# Side-chain changes in a nanobody designed against archaeal dihydropteroate synthase

Target, dihydropteroate synthase from Archaea: MLVISERINGLFAAVGRAIDARDEKFIQQHAVQQMECGAQALDLNVGPGRDDGPAAMEWLVRTVQEVSDLPLCIDTPGIKTMTAGVKACRNKLIINSTTAEINKMQALFPLAREHDADVICLTMDERGVPNDSESRAEMAMLMMTTAMEHEIMPDRLLLDPLVMPIKAAQDQAMKVIKAMQLFQTLNDPAPRTVVGLSNVSNGAKERSILNRTFLAMLMGAGLGAAIVDVQDAELMAIIKAGELLKAEKLYCDDFLRA

Starting nanobody binder, numbered sequentially along the chain: QVQLVESGGGLVRPGGSLRLSCAASGSISDIDILGWYRQAPGKQRELVARITKSGYTQYADSVKGRFTISRDNAKNAVYLQMNSLKPEDTAVYYCNATLITVTLIDYWGQGTQVTVSS

Predicted structure:
């Protein structure tokens, strides 16, 4: 499973301050820490509401890629900010994200094609997040067919069923699992799936146990990638154990030391 | 960062009406979803209504046809008009603002009590 670090994000106060100050050492030490915790890719988000979004994203990408060869997941809803990050990036790219809104797809799929980027596709449109698994699958099909019209093959896509907070929408957790199973029927070979795991526990007191539990359930359902807190060592241990239980890695008694 | 404050709750007889208001301290123009949730004692918090920044609305089945959500970006406010109130509508009502990315950002109000009783 592809493990993407969530921690290089301007919503975290220390990271936001470092971006404001253009503090290269803080950002680079933070990126190295994420790699040491087991990140296989780095999600880069400058935070919402910035006047300087494109310049901040360009700076963040250049700063991180000085110390990391990992794939970079450029995380912004803004097309100009996305374009600046994508153009600055020399590492393997993941565009985070498009939706099923036609204007977004028309801007982001050509950008992905030009820069040989993978694309995260959120199963939503201007009407919001669908309330059921089947409507999520319909949006996934629309995005996949639209990507193919732009010469982006399904193996470049990561379909996101949109994990919702249990505090706000307790009925959605199992609908997300069902949606992932439906996504596997949309193409042969099946498209990859991704989630922002921490969404499940937004606003909850017992965040860590909810995240760890839901990750194990998602891995059993065939999850291909997750944006997670790699600083949660127990979460990372569950990922390693899940890979053994799925027969993706060979068991040894010291598997947590590997 | 957005702070949300609800008002307009109170005691009302069955069949009555209330209008809930949610005032935001920051801009709501870029918020993807604004919504109302409710929680009765001993029950799960549930969605009542939500409205996207494009104006699409969604309602819980239990309130369809009785409740109407609206937003006013100029006033940084979201409203819930509640008609034909029933005792089962008794709950604390919470305003929510959600920015949808892969990593969701939620803002919650403190809640306002609605009591439907004879």
């Amino acid at each position: 499973m592809l493990v993407i670090s969530e921690r290089i994000n301007g919503l975290f106060a220390a990271v936001g301050r470092a971006i404001d100050a253009r503090d290269e050492k803080f950002i680079q030490q933070h990126a190295v820490q994420q790699m040491e915790c087991g990140a296989q890719a780095l999600d880069l988000n400058v935070g919402p509401g910035r006047d300087d979004g494109p310049a901040a994203m360009e700076w963040l990408v250049r700063t991180v890629q000085e110390v990391s060869d990992l794939p970079l997941c450029i995380d912004t809803p803004g097309i100009k900010t996305m374009t600046a990050g994508v153009k600055a990036c020399r590492n393997k790219l993941i565009i985070n994200s498009t939706t099923a809104e036609i204007n977004k797809m028309q801007a982001l799929f050509p950008l992905a094609r030009e820069h040989d980027a993978d694309v995260i596709c959120l199963t939503m449109d201007e009407r919001g997040v669908p309330n059921d698994s089947e409507s999520r699958a319909e949006m996934a099909m629309l995005m996949m067919t639209t990507a193919m019209e732009h010469e982006i093959m399904p193996d470049r896509l990561l379909l996101d069923p949109l994990v919702m907070p249990i505090k706000a929408a307790q009925d959605q957790a199992m609908k997300v699992i069902k949606a992932m199973q439906l996504f596997q029927t949309l193409n042969d070979p099946a498209p990859r799936t991704v989630v922002g795991l921490s969404n499940v526990s937004n606003g909850a007191k017992e965040r860590s146990i909810l995240n760890r539990t839901f990750l194990a359930m998602l891995m059993g359902a065939g999850l291909g990638a997750a944006i997670v807190d790699v600083q949660d060592a127990e979460l990372m241990a569950i990922i390693k154990a899940g890979e053994l239980l799925k027969a993706e890695k060979l068991y040894c008694d010291d598997f947590l030391r590997a | 960062q957005v702070q949300l404050v609800e008002s307009g709750g109170g005691l009302v007889r069955p069949g009555g009406s209330l209008r809930l208001s949610c005032a935001a301290s920051g801009s709501i123009s870029d918020i993807d979803i604004l919504g109302w949730y409710r929680q009765a004692p001993g029950k799960q918090r549930e969605l009542v209504a939500r409205i996207t920044k494009s104006g699409y609305t969604q309602y819980a089945d239990s309130v369809k046809g009785r409740f109407t959500i609206s937003r006013d970006n100029a006033k940084n406010a979201v409203y819930l008009q509640m008609n034909s109130l029933k005792p089962e509508d008794t709950a604390v009502y919470y305003c929510n603002a959600t920015l949808i990315t892969v990593t969701l950002i939620d803002y919650w109000g403190q809640g306002t009590q609605v009591t439907v009783s004879s």

All structures and binding outcomes described here are computed predictions, not laboratory measurements.

Trial 1. The L104S/D106T variant is predicted to bind the target less strongly than the running best, at this point the starting design. Both positions lie in the binder's CDR3 loop. L104 rests against target M164, P165 and N199, and its backbone hydrogen-bonds to N199 and N202, whereas D106 only grazes P165 and N202. The variant cannot be placed on the target with confidence, so its contacts are unknown. Losing the nonpolar bulk of leucine is a plausible cause, but the effects of the two changes cannot be separated. Neither is kept.

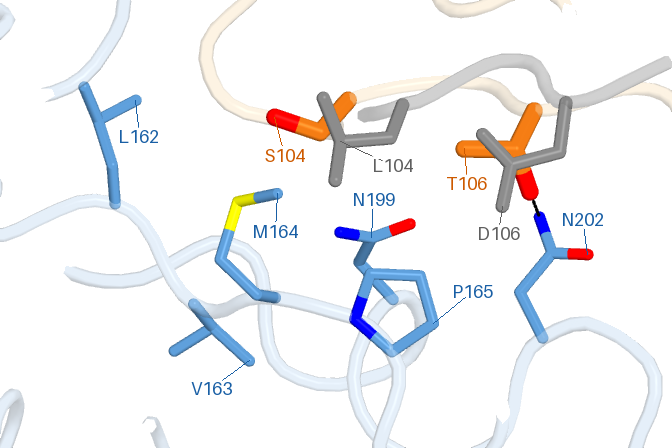
L104S/D106T near target M164, P165, N199 and N202, with old side chains in gray, new ones in orange and target residues in blue. Here and below, any dashes link polar atoms that lie close in one sampled model; the text counts only contacts that most of the models share.

Trial 2. If V102W is introduced into the binder, binding to the target is expected to weaken. V102, also in CDR3, sits against N96, L122 and I227 on the target's strands and makes a backbone hydrogen bond to N199. The tryptophan variant has no reliable modelled position on the target. A site that accommodates valine may simply lack room for a large double ring. Valine stays.

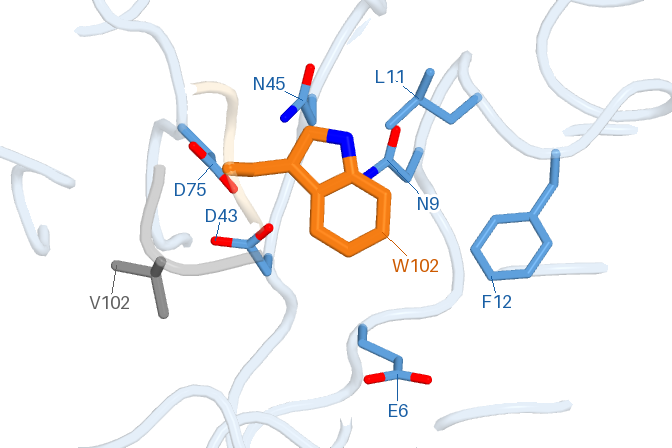
V102W, laid onto the earlier design's pose, near target E6, L11, F12, D43 and D75.

Trial 3. Within the binder, the V102S/T103N change increases predicted affinity for the target. S102 gives up valine's packing but hydrogen-bonds to target N96, adds a backbone-to-backbone bond with G196 and retains the backbone bond to N199. Next along CDR3, T103 only brushes target N199, while N103 comes into light contact with E6, D43, D75, G196, N199 and I227. This part of the target offers several acidic and amide groups, which probably suit small polar side chains, although neither change can be credited alone. Both enter the running best.

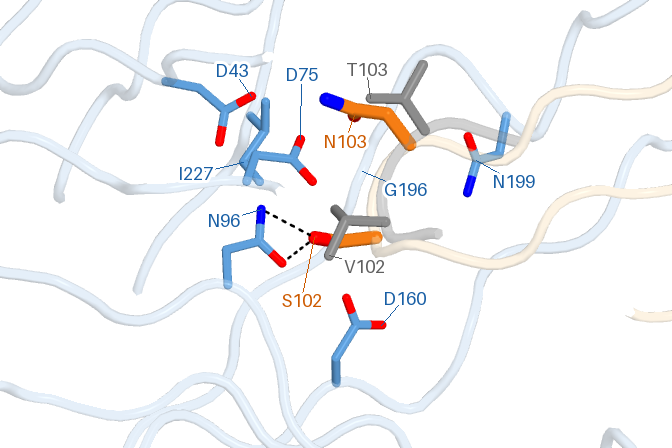
V102S/T103N among target D43, D75, N96, D160, G196, N199 and I227.

Trial 4. According to the model, S54H probably boosts affinity for the target. In the binder's CDR2, S54 makes only marginal contact with target E126. The longer histidine lies against E126 and hydrogen-bonds to target E101, so its polar ring appears well matched to these two acidic loop residues. Elsewhere, binder S102 gains a hydrogen bond to target D160, and binder L104 settles against target P165. H54 is carried forward.

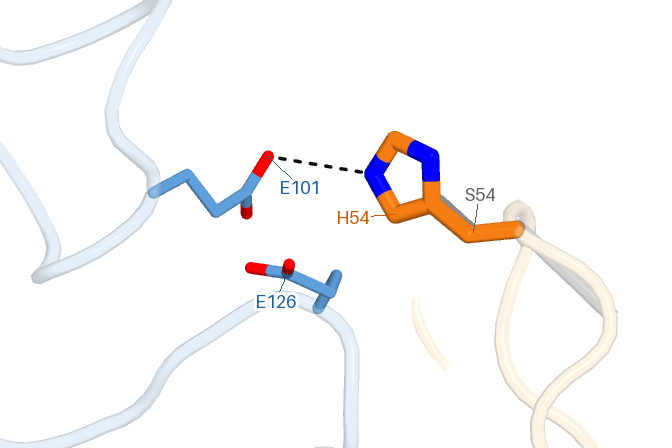
S54H beside target E101 and E126.

Trial 5. Here I100Y/L104A is examined, and predicted binding to the target is greatly diminished by it. In CDR3, I100 packs against target M124 and L162, and Y100 retains both while also reaching V129 and M164. A104 keeps the backbone bonds to target N199 and N202 but loses leucine's packing against M164, P165 and N199. Binder L99 also loses contact with target P48. Binder H54 now lies against target E101 and S102 bonds to the backbone of G196, but these gains evidently do not compensate. The stripped packing at 104 is a likely cost, though the tyrosine may contribute as well. Both changes are discarded.

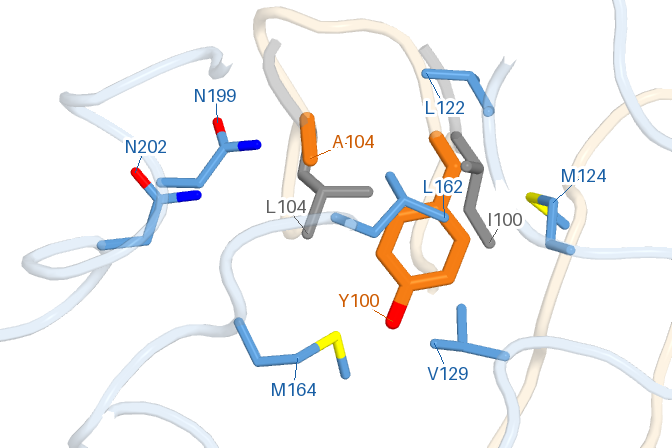
I100Y/L104A with target M124, V129, L162, M164, N199 and N202.

Trial 6. The change tested is L104K, and the predicted verdict is a large loss. Leucine's packing on target M164, P165 and N199 and its backbone bonds give way to a complex too uncertain to describe. Lysine would bring a charge to a largely nonpolar patch, which is probably unfavorable. Because this change is made alone, it gives direct evidence that the design is sensitive to the side chain at 104. Leucine is retained.

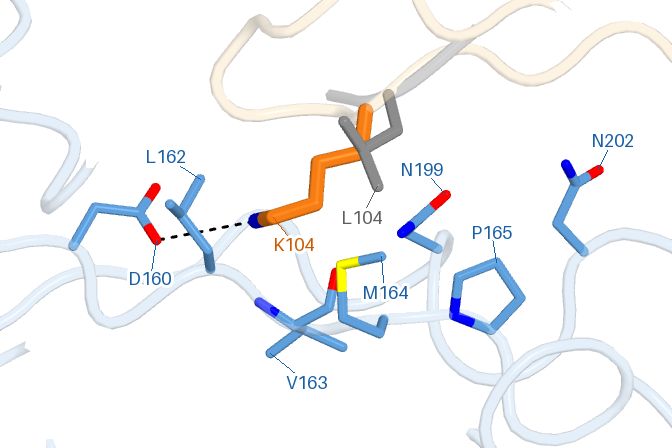
L104K near target L162, V163, M164, P165, N199 and N202.

Trial 7. In the prediction, the H54R variant binds the target far less strongly than the running best. Histidine's contacts with target E101 and E126 disappear, and the binder shifts. R54 forms a salt bridge with target D125, hydrogen-bonds to the backbone of G128 and lies against P130 and R127, close to the latter's positive charge. Binder R50 and K53 find new partners, but three hydrogen bonds are lost: binder Q44 to target Q170, R50 to the V129 backbone and T52 to the E126 backbone. The long, charged side chain seems to disturb the wider interface more than its salt bridge can repay. H54 remains.

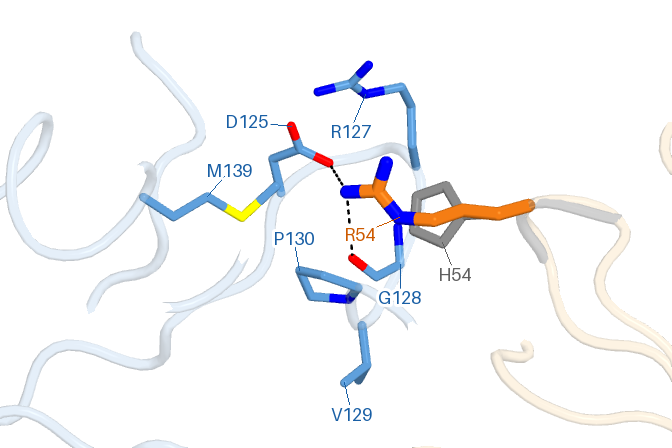
H54R near target D125, R127, G128 and P130, with the old binder laid onto the new pose.

Trial 8. If I31F is introduced into the binder, binding to the target is predicted to improve. Position 31 lies in CDR1, and neither isoleucine nor phenylalanine touches the target consistently, so the contacts do not explain the result. An indirect effect on the shape of the binder's loops is possible but unproven. F31 joins the running best.

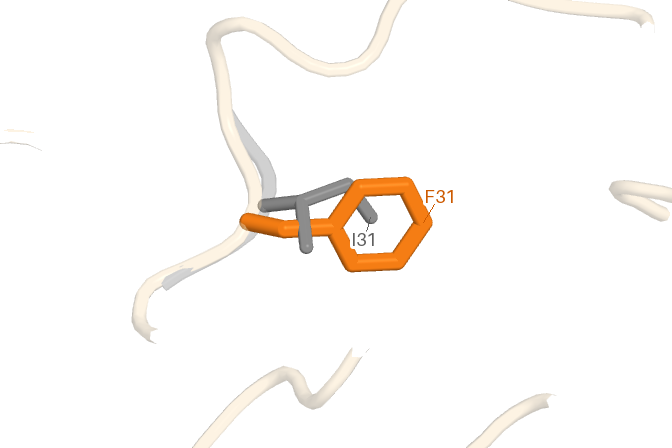
I31F, with no target residue close enough to be drawn.

Trial 9. Within the binder, the D106W change decreases computed affinity for the target. Where D106 only skims target P165 and N202, W106 packs against both and against M164 and A168. Its CDR3 neighbors lose contacts, however: I100 leaves target L162, and L104 loses both its packing on P165 and its backbone bond to N202. The tryptophan appears to compete for a surface that the loop already uses well. D106 is kept.

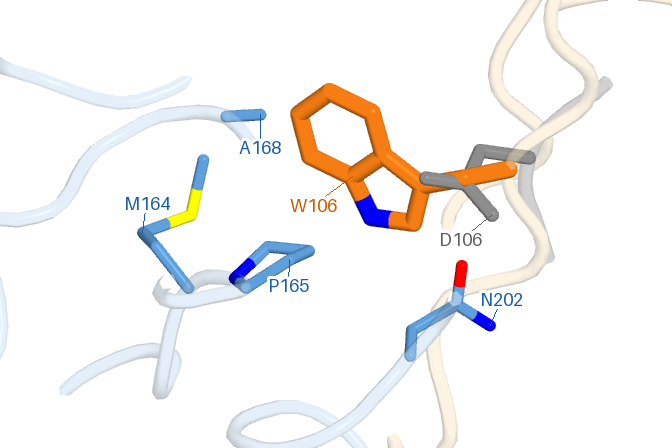
D106W with target M164, P165, A168 and N202.

Trial 10. According to the model, Y56Q probably lowers affinity for the target. Y56, in CDR2, lies against target E126 and R127, and Q56 touches the same pair. Elsewhere, binder R45 moves away from the like charge of target K167, which should do no harm. The contacts therefore do not account for the decline, although a flat aromatic ring may cover these long side chains better than a flexible glutamine does. Tyrosine stays.

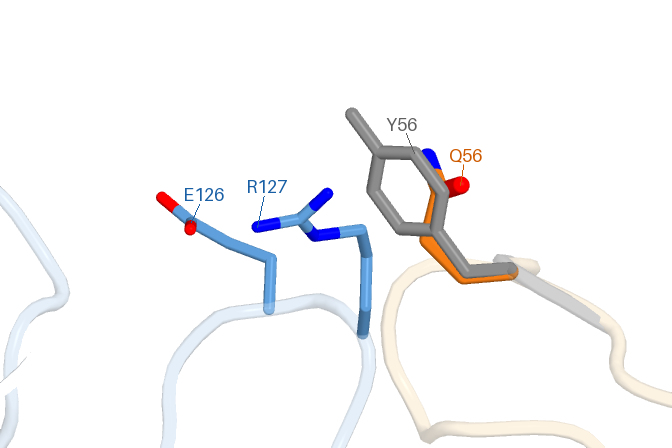
Y56Q against target E126 and R127.

Trial 11. Here L104Y is examined, and modelled binding to the target is diminished by it. Y104 still packs on target P165 and N199 and now also on N202, but it loses M164 and the backbone bond to N202. Binder D32, H54 and I100 gain packing on target M124, E101 and V129, respectively, while binder Y37 leaves target A168 and R50 loses its bond to the V129 backbone. Bulk alone is apparently not enough at 104, and the branched, nonpolar shape of leucine seems the better fit. The change is dropped.

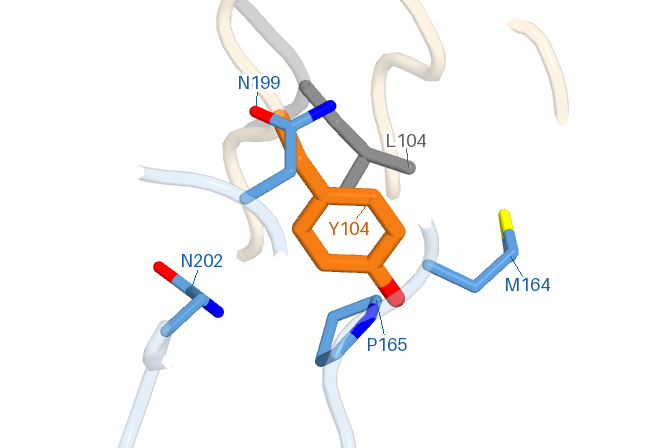
L104Y with target M164, P165, N199 and N202.

Trial 12. The change tested is Y56R, and the predicted verdict is a large loss. Unlike tyrosine, which rests on target E126 and R127, R56 keeps no stable contact, and the binder moves on the target. Other CDR2 contacts go too: T52 loses its bond to the target's E126 backbone and its packing on R127, and R50 loses its bond to the V129 backbone. Repulsion from target R127, added to the loss of the ring, could explain why arginine fares worse than neutral glutamine. Y56 is retained.

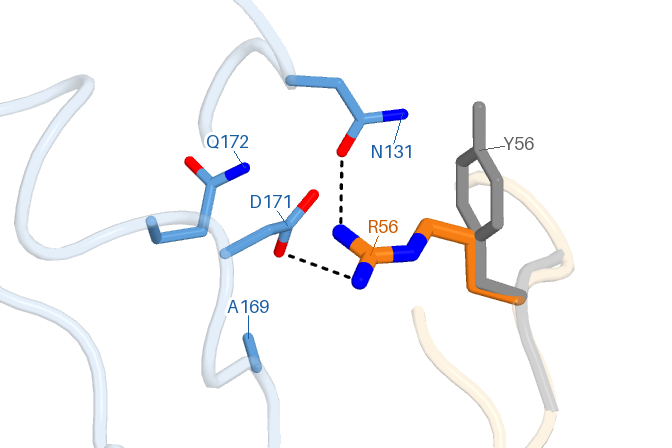
Y56R near target N131, A169, D171 and Q172, with the old binder laid onto the new pose.

Trial 13. The I100N variant is predicted to bind the target less strongly than the running best. Isoleucine packs against target M124 and L162, whereas asparagine makes no lasting contact, and binder L104 also loses its hold on target M164. A polar amide is probably a poor partner for this hydrophobic patch, and I100 may also help to position the rest of CDR3. Isoleucine remains.

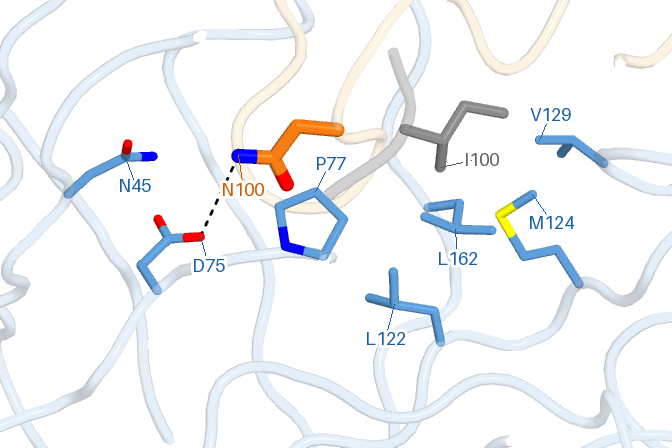
I100N near target L122, M124, V129 and L162.

Trial 14. If I33E is introduced into the binder, binding to the target is expected to improve. In CDR1, I33 makes only glancing contact with target G128 and V129. E33 hydrogen-bonds to the V129 backbone, presumably by accepting from its amide group, which isoleucine's side chain cannot do. Binder I100 gains packing on V129 as well, while binder Y37 loses contact with target A168. Replacing a loose nonpolar contact with a directed polar one likely helps to secure this target loop. E33 is carried forward.

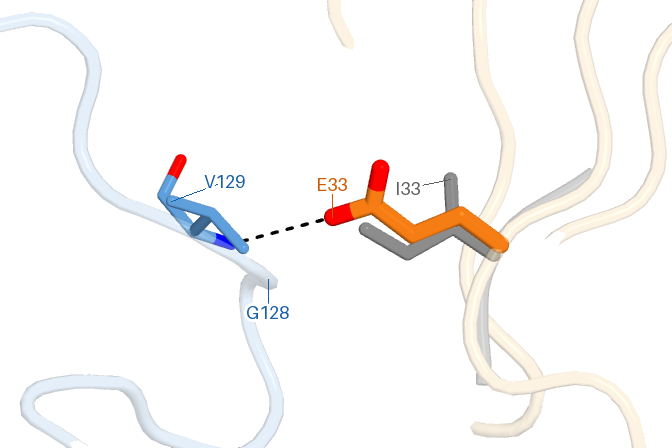
I33E beside target G128 and V129.

Trial 15. Within the binder, the Y56W change leaves predicted affinity for the target about the same. W56 lies against target E126 and R127, as tyrosine does. Set beside the glutamine and arginine results, this suggests that an aromatic face matters here and that enlarging it adds little. The running best keeps Y56.

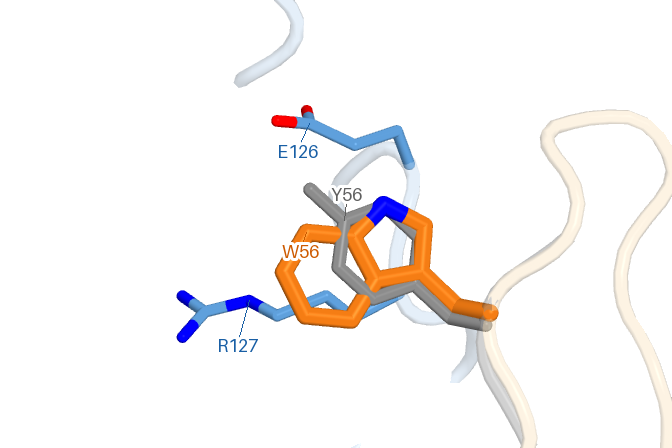
Y56W against target E126 and R127.

The best design overall carries I31F/I33E/S54H/V102S/T103N. It is predicted to bind far better than the starting design, and its interface is modelled with confidence.

Final sequence: QVQLVESGGGLVRPGGSLRLSCAASGSISDFDELGWYRQAPGKQRELVARITKHGYTQYADSVKGRFTISRDNAKNAVYLQMNSLKPEDTAVYYCNATLITSNLIDYWGQGTQVTVSS

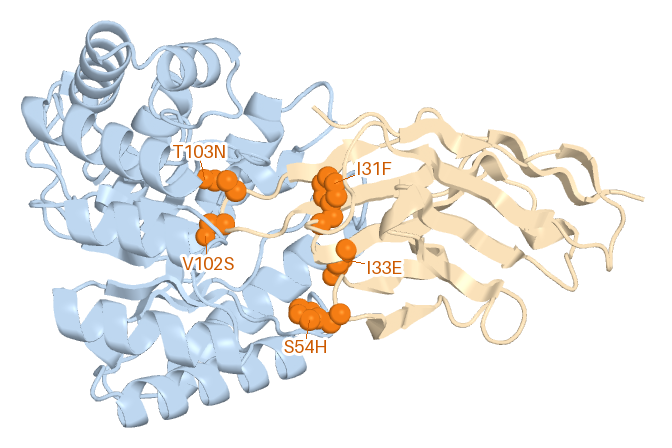
The whole final complex, with the target in pale blue, the binder in pale orange and side chains that differ from the start as orange spheres.

For CDR3, the predictions favor a small polar pair flanked by aliphatic side chains. In the final model, binder S102 hydrogen-bonds to target N96 and D160, and N103 to D43 and D75. Binder I100 covers target M124, V129 and L162, L104 covers M164, P165 and N199, and I105 rests on L11 and P48. Backbone bonds from binder 102 and 104 to target N199, and bonds from the 104 backbone and D106 to N202, complete this arrangement.

Along the target loop from E126 to N131, the predictions favor hydrogen-bonding groups together with rings. Binder E33, R50 and T52 bond to the backbone of target V129, R127 and E126, respectively, and binder Q58 bonds to target N131. Histidine is preferred at binder 54, where it lies on E126, although its bond to target E101 is absent from the final model. Tyrosine or tryptophan suits binder 56. In the framework, binder Q44 and W108 touch target Q170 and A168, and binder F31 is favored without any steady contact.

The predictions disfavor tryptophan at binder 102 or 106, asparagine at 100, glutamine at 56 and every tested replacement of L104. They weigh heavily against lysine at 104 and arginine at 54 or 56. Across the interface, they tend to favor new contacts that leave the hold of CDR2 and CDR3 on the target intact.